# Nanobody variants against a bacterial polymerase nucleotidyl transferase domain-containing protein

Target sequence: MNKNEVMQLLNSLSPDYARFGVKSIGLFGSMARDEARIDSDIDILVEFKDTPTFDSYMNLKFYLEDLLGRNVDLVEKETLHPSLCSNVESELIEIAALPTVFRRHIGK

Starting nanobody, numbered sequentially like the target: EVQLVESGGGLVQTGDSLRLSCAASGSSISTYSVAWFRQAPGKQRELVARVLSNGGTFYADFAKVRFTISRDTAKQTVYLQMSSLRPEDTAVYYCAVFRGPDSYWGQGTQVTVSS

Structure prediction before any mutation:
């Protein structure tokens, strides 16, 4: 699986990210650089609308792993060490648009 | 609306084996990813093993050699076979089902491994 295939899959999920509380999401690391080995993890940077719970973090991680068939190293933008921010941002490939029209279930 | 009940925990000695069971009701577990987690006192919950809806499995590094996760869809049950148990395996073991943005957890089963 190469960068373009991963990005196609990630873009196909655009209608679903709002249900997981995602503000922004993107690919980085060796896959984004086209340097991934066949068994490499897929590095994904995520920003949640609100501070995630353990469950909401794991829900997204597992959702992505199930669809990609690979381990996903899901990194929260808010927890990224400042010394790594410029490197990650320089290679980040973001999803072009996330839908804002999908509403959360009942009450909120 | 999945209900999960763990069983099979107990007090055992170093080197023993245990099989944990996670019985599900309410919905079929064949369509969901099911995971075992554990939590030792004062520590964060950590993933032990996971079986995907397609049958694939993932294991934490500490579990890869000693533990096996499996699913019996006819019995609506997921198992964790644990071998060569060590004192550091002492924890409450939880099963969980992940269904889209929702997760469902059992109450946990205690495993205690004495030296």
């Amino acid at each position: 699986m190469n960068k373009n295939e991963v990005m196609q899959l990630l873009n196909s999920l655009s209608p679903d990210y709002a249900r997981f509380g995602v503000k922004s999401i993107g690919l980085f690391g060796s896959m984004a650089r086209d340097e991934a080995r066949i068994d490499s993890d897929i590095d994904i940077l995520v920003e949640f609308k609100d501070t995630p719970t353990f469950d909401s973090y794991m829900n997204l991680k597992f959702y992505l792993e199930d669809l990609l068939g690979r381990n996903v190293d899901l990194v929260e933008k808010e927890t990224l060490h400042p010394s790594l921010c410029s490197n990650v941002e320089s290679e980040l490939i973001e999803i072009a648009a996330l839908p804002t029209v999908f509403r959360r279930h009942i009450g909120k | 609306e999945v209900q999960l009940v763990e069983s099979g925990g107990g007090l055992v000695q170093t080197g023993d084996s245990l099989r944990l069971s996670c019985a599900a009701s309410g919905s079929s577990i064949s369509t969901y990813s099911v995971a075992w987690f554990r939590q030792a006192p004062g520590k964060q919950r950590e993933l032990v093993a996971r079986v995907l809806s397609n049958g694939g499995t993932f294991y934490a590094d500490f579990a890869k050699v000693r533990f096996t996760i499996s699913r019996d869809t006819a019995k609506q049950t997921v198992y964790l076979q644990m071998s060569s148990l060590r004192p550091e395996d002492t924890a409450v073991y939880y099963c969980a089902v992940f269904r889209g943005p929702d997760s469902y957890w059992g109450q946990g089963t205690q495993v205690t491994v004495s030296s």

All structures and binding effects described here were computed, not measured.

## Serine 33 to histidine and phenylalanine 98 to methionine

In the binder, Ser33 of CDR1 grazed the target's Asp66, while Phe98 of CDR3 lay against its Met58, Asn59 and Phe62. Mutating both was predicted to weaken binding greatly. No reliable pose emerged, and neither mutation could be blamed individually.

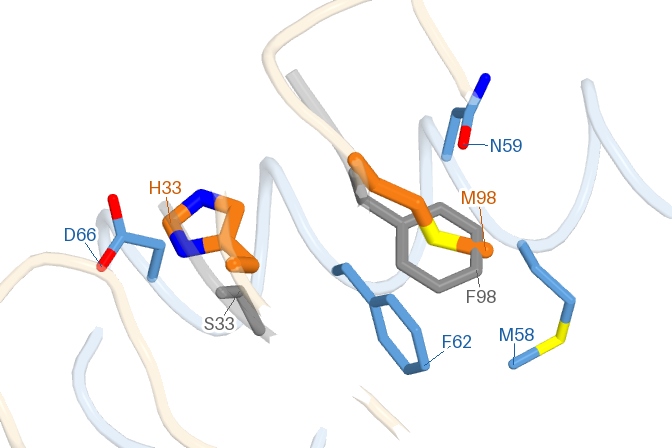
Histidine 33 and methionine 98 with target Met58, Asn59, Phe62 and Asp66 (old side chains gray, new orange, target blue). Throughout, dashed lines are the polar contacts of just the one model drawn; the text counts only contacts that most of the models share.

## Serine 103 to threonine

The binder's Ser103, in CDR3, hydrogen-bonded to the target's Asp55. Threonine was predicted to be neutral. It rested against Asp55 and bonded to target Asn59 instead, apparently an even trade for a small hydroxyl side chain.

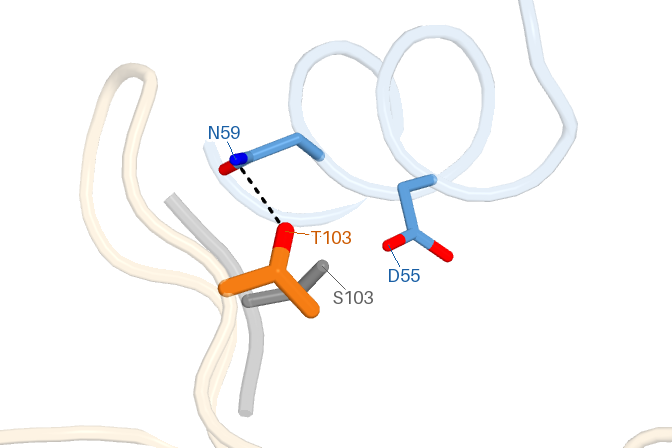
Serine 103 to threonine, with target Asp55 and Asn59.

## Aspartate 102 to tyrosine

Asp102 of CDR3 only brushed the target's Asn59. With tyrosine, predicted affinity was essentially unchanged. The ring remained equally peripheral, which probably explained the indifference, although binder Ser33 gained a hydrogen bond to target Asp66.

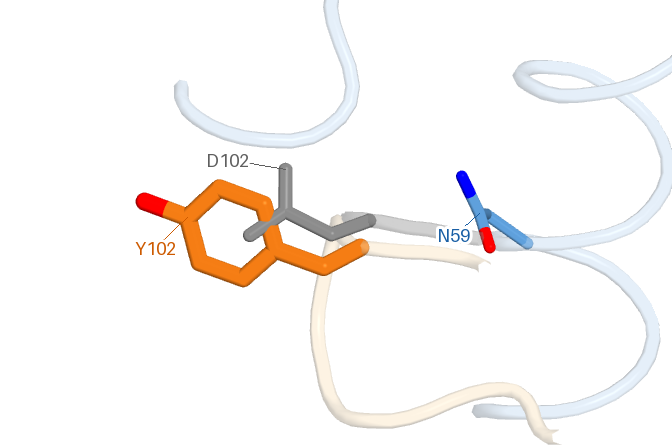
Aspartate 102 to tyrosine, with target Asn59.

## Arginine 50 to lysine and glycine 56 to asparagine

In CDR2, Arg50 formed salt bridges with the target's Glu65 and Asp66, packed against its Phe62 and bonded to that residue's backbone; Gly56 had no lasting contact. The pair of mutations was computed to be favorable, and this variant became the incumbent, the best design so far.

Lys50 retained Glu65 and the Phe62 packing and hydrogen-bonded to target Asn71, despite lying near the target's positive Lys61. Asn56 bonded to the backbone of target Gly69, which binder Leu52 now also touched, while binder Ser33 engaged Phe62 and Asp66. This broader engagement may have helped, but the mutations' contributions were not separated.

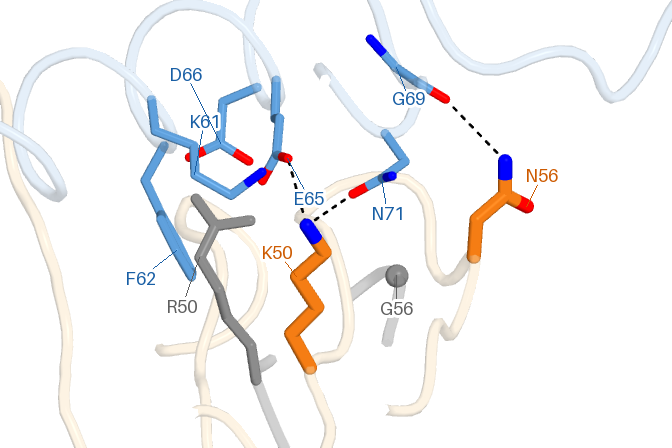
Lysine 50 and asparagine 56, with target Lys61, Phe62, Glu65, Asp66, Gly69 and Asn71.

## Serine 33 to valine

The incumbent's Ser33 touched the target's Phe62 and hydrogen-bonded to its Asp66 through both side chain and backbone. Valine was predicted to strengthen binding greatly and was carried forward. It packed against both residues, and binder Ser103 gained a bond to target Asn59. A compact nonpolar group beside the Phe62 ring was apparently worth more than the surrendered hydrogen bonds.

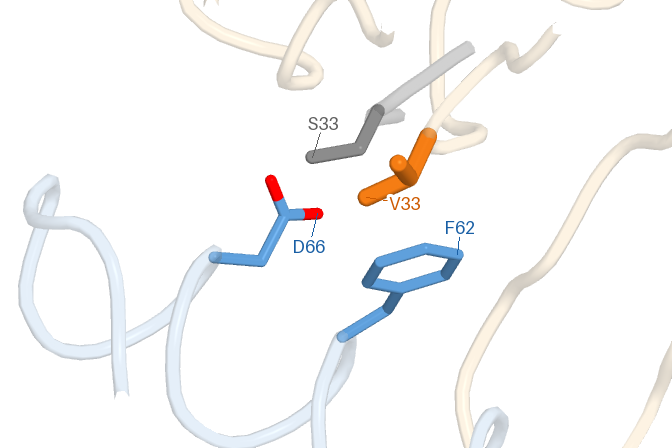
Serine 33 to valine, with target Phe62 and Asp66.

## Phenylalanine 58 to leucine

Phe58 of CDR2 by now lay against Arg70 and Asn71 in a target loop. The leucine variant scored below the incumbent. It kept only Asn71, suggesting that the broad aromatic face was needed to reach the arginine.

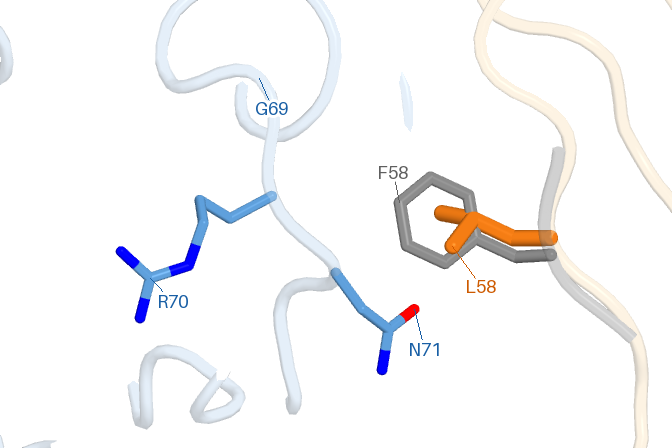
Phenylalanine 58 to leucine, with target Gly69, Arg70 and Asn71.

## Phenylalanine 98 to tryptophan and aspartate 102 to asparagine

The binder's Phe98 covered target Met58, Asn59 and Phe62, whereas its Asp102 scarcely reached Asn59. Predicted affinity was far lower with both mutated. Trp98 preserved the packing and added a hydrogen bond to Asn59, and Asn102 stayed marginal, but binder Ser103 and Trp105 lost their bonds to target Asp55. The larger ring may have displaced these neighbors, though it was not tested alone.

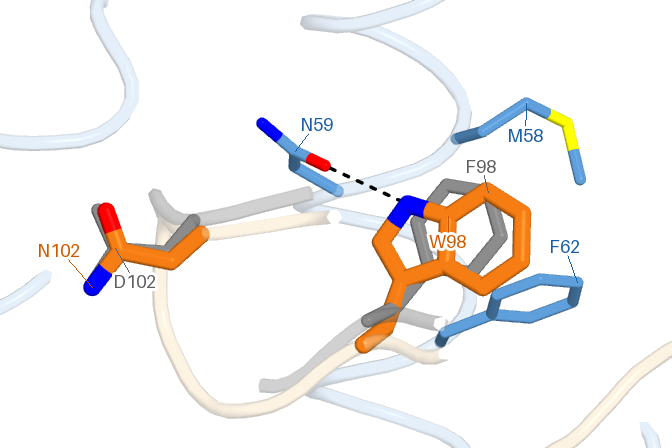
Tryptophan 98 and asparagine 102, with target Met58, Asn59 and Phe62.

## Serine 103 to leucine

The incumbent's Ser103 hydrogen-bonded to the target's Asp55 and Asn59. Leucine was predicted to be deleterious. It packed on target Met58 and Phe62 and bonded to Asn59 through its backbone, but no longer held Asp55. CDR2 contacts shifted too: new ones formed at target Gly69 and Arg70, while others at Phe62, Glu65 and Asp66 disappeared. Added nonpolar contact seemingly could not repay the missing hydroxyl and this rearrangement.

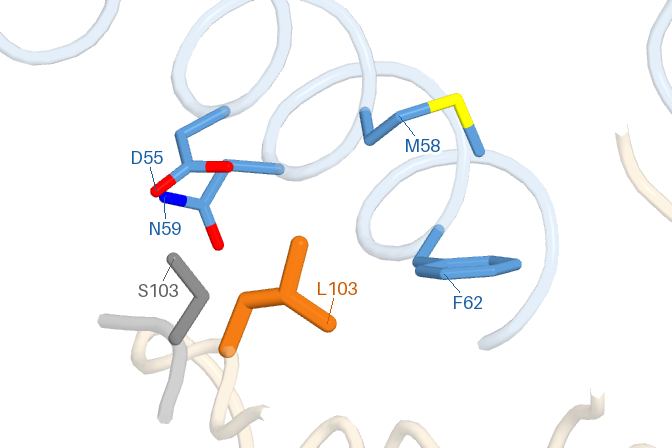
Serine 103 to leucine, with target Asp55, Met58, Asn59 and Phe62.

## Threonine 31 to phenylalanine

Thr31 of CDR1 made only glancing contact with the target's Asp66. Phenylalanine scored about level with the incumbent. The ring found no stable partner, consistent with a position at the edge of the interface.

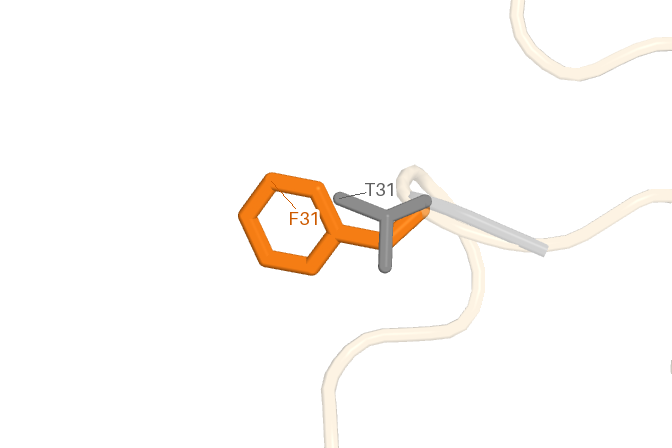
Threonine 31 to phenylalanine, with no target residue close enough to draw.

## Phenylalanine 98 to glutamate

This mutation replaced the binder ring resting on target Met58, Asn59 and Phe62. It was computed to be highly unfavorable. The complex could not be modelled with confidence, plausibly because a charge was poorly suited to this largely nonpolar patch.

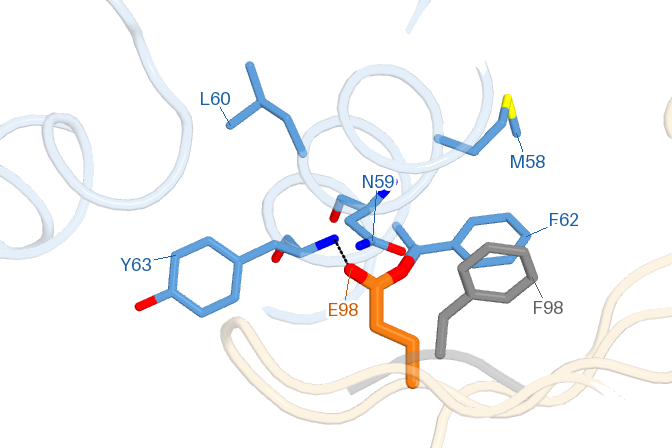
Phenylalanine 98 to glutamate, with target Met58, Asn59, Leu60, Phe62 and Tyr63.

## Serine 103 to tyrosine

Here the binder serine bonded to target Asp55 and Asn59 was replaced by an aromatic residue. Tyrosine was predicted to weaken binding severely. It lay against both residues without hydrogen-bonding to either, although the backbone of binder Gly100 now bonded to Asn59. Compared with serine or threonine, its hydroxyl was probably held too far out.

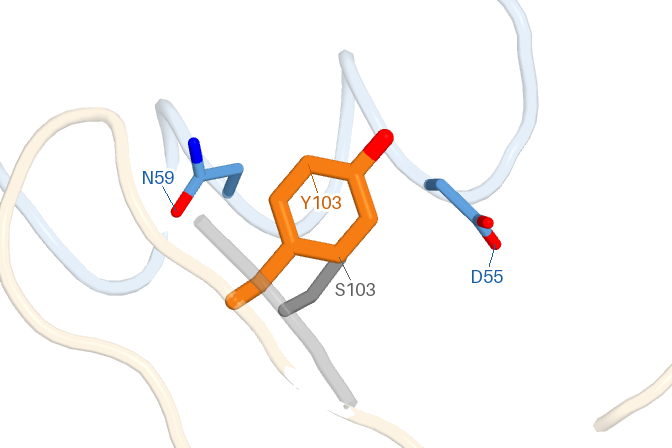
Serine 103 to tyrosine, with target Asp55 and Asn59.

## Serine 53 to lysine

Ser53 of CDR2 held the target's Asp66 through side-chain and backbone hydrogen bonds. Predicted affinity was lower with lysine. It kept the backbone bond and formed a salt bridge with Asp66, but binder Val33 lost contact with that residue. Complementary charge apparently did not make up for serine's close fit.

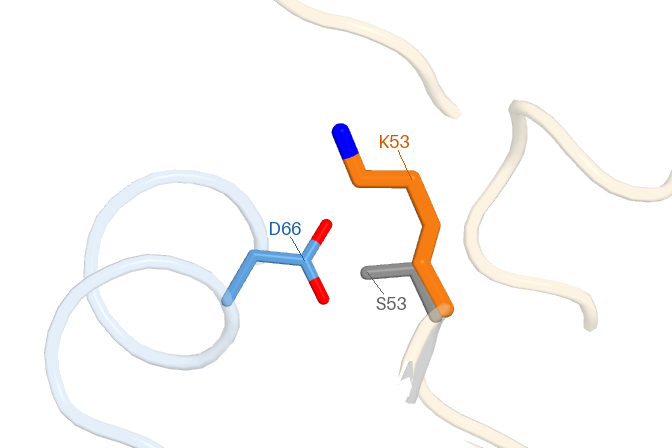
Serine 53 to lysine, with target Asp66.

## Lysine 50 to asparagine and serine 53 to histidine

The binder's Lys50 engaged target Phe62, Glu65 and Asn71 near Lys61, and its Ser53 bonded to Asp66. The double variant scored below the incumbent. The nanobody adopted a different pose, with Asn50 bonded to target Ser12 and His53 packed against and bonded to Asp66. Losing the Glu65 salt bridge may have freed it to move, but either mutation could have been responsible.

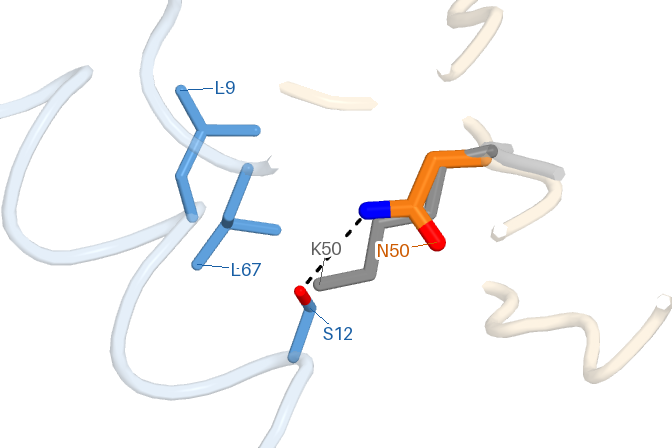
Lysine 50 to asparagine, with the old binder superimposed on the new pose and target Leu9, Ser12 and Leu67.

## Serine 53 to glutamate

The binder serine hydrogen-bonded to target Asp66 was next given an acidic replacement. Glutamate was computed to be unfavorable. The backbone bond survived, but the side-chain bond gave way to neighboring negative charges. Repulsion probably contributed, although the lysine result suggested that length was also a liability.

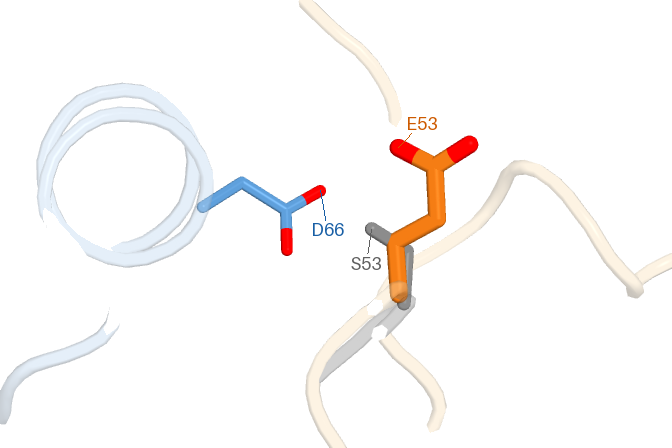
Serine 53 to glutamate, with target Asp66.

## Valine 33 to isoleucine and aspartate 102 to leucine

The incumbent's Val33 sat against target Phe62 and Asp66, while its Asp102 skimmed Asn59. Together these mutations were predicted to be strongly deleterious. Both new residues kept the same partners, but binder Ser103 lost its bond to target Asp55. Crowding at position 33 or a disturbed CDR3 was possible; the contacts did not fully explain so large an effect.

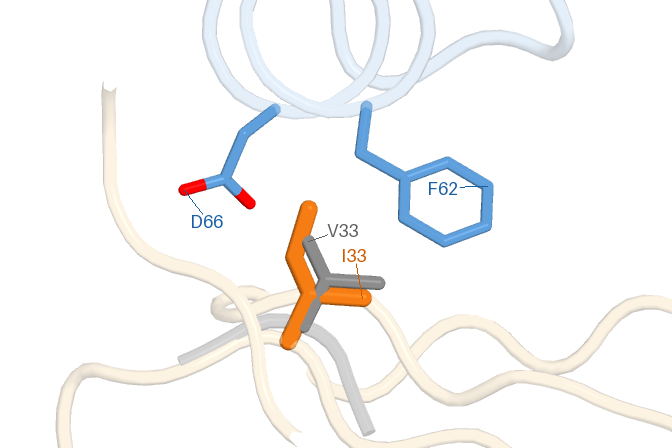
Valine 33 to isoleucine, with target Phe62 and Asp66.

## Proline 101 to isoleucine

Pro101 of CDR3 packed against the target's Arg19 and Phe20, and its backbone bonded to target Asn59. Isoleucine was predicted to strengthen binding, and this variant became the incumbent. The same contacts persisted, while binder Ser103 lost its bond to Asn59. A branched nonpolar side chain may have fitted better, or removing proline may have relaxed the loop; the contacts alone did not show why.

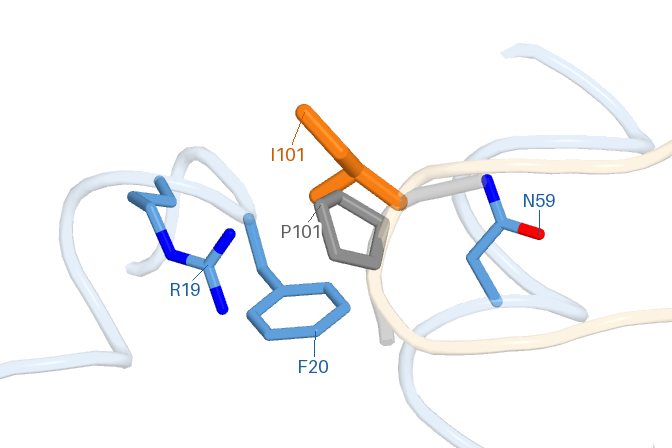
Proline 101 to isoleucine, with target Arg19, Phe20 and Asn59.

## Isoleucine 101 to valine

The binder's new Ile101, resting on target Arg19 and Phe20 with a backbone bond to Asn59, was shortened by one carbon. Predicted affinity hardly moved, and isoleucine was retained. Valine reproduced those contacts, suggesting that either branched residue sufficed.

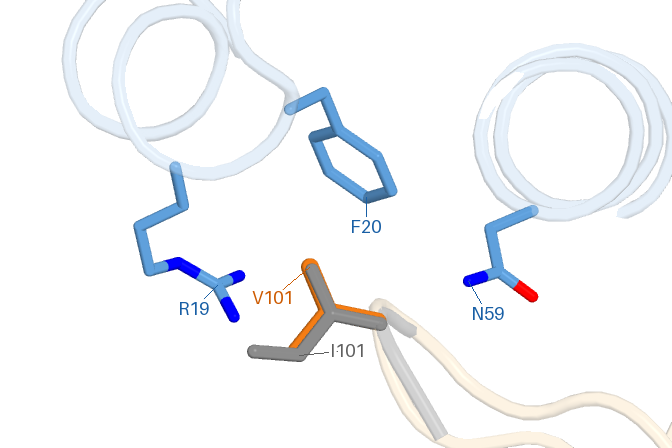
Isoleucine 101 to valine, with target Arg19, Phe20 and Asn59.

## Glycine 100 to histidine

Gly100 of CDR3 lay just within reach of the target's Phe20, Asn59 and Tyr63. Histidine was predicted to be neutral and was not adopted. It packed against Tyr63, a contact that apparently offered no net gain.

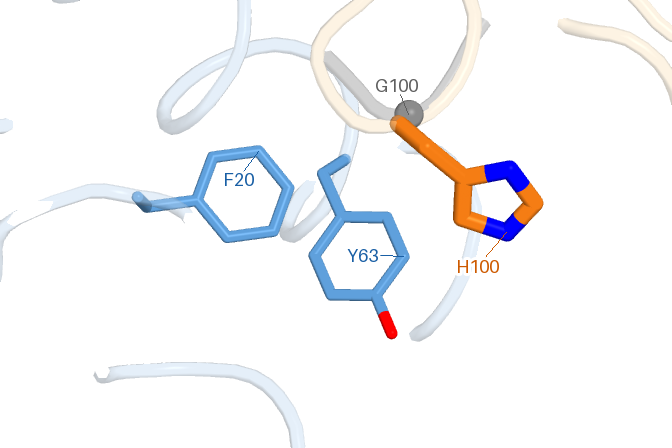
Glycine 100 to histidine, with target Phe20 and Tyr63.

## The final design and the target's preferences

The best design combined serine 33 to valine, arginine 50 to lysine, glycine 56 to asparagine and proline 101 to isoleucine. Its interface was confidently modelled, and its predicted affinity was far higher than at the start.

Final sequence: EVQLVESGGGLVQTGDSLRLSCAASGSSISTYVVAWFRQAPGKQRELVAKVLSNGNTFYADFAKVRFTISRDTAKQTVYLQMSSLRPEDTAVYYCAVFRGIDSYWGQGTQVTVSS

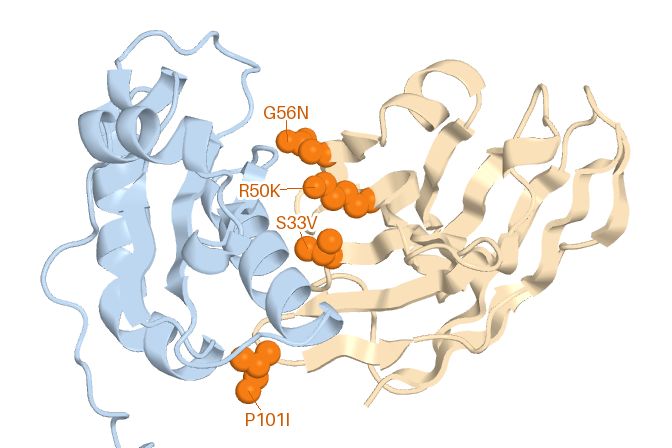
The final complex, with the target pale blue, the binder pale orange and side chains that differ from the start as orange spheres.

The predictions favored nonpolar coverage of the target's helical Phe54, Met58 and Phe62. Binder Val33 and Phe98 were central, supported by Ala35 and the framework residues Phe37, Arg45 and Trp105, which were never varied. Nearby, they favored isoleucine or valine at binder position 101 against target Arg19 and Phe20, and phenylalanine at position 58 against target Arg70 and Asn71.

The target's acidic residues were best served by binder Lys50 at Glu65 (introduced with Asn56), Ser53 at Asp66, and a small hydroxyl residue at position 103 beside Asp55. The predictions argued against charge at binder position 98, long charged residues at 53 and bulk at 103, and variants that lost hydrogen bonds to target Asp55 while mutating several residues also fared poorly. Larger rings at binder positions 31, 100 and 102 brought no predicted benefit.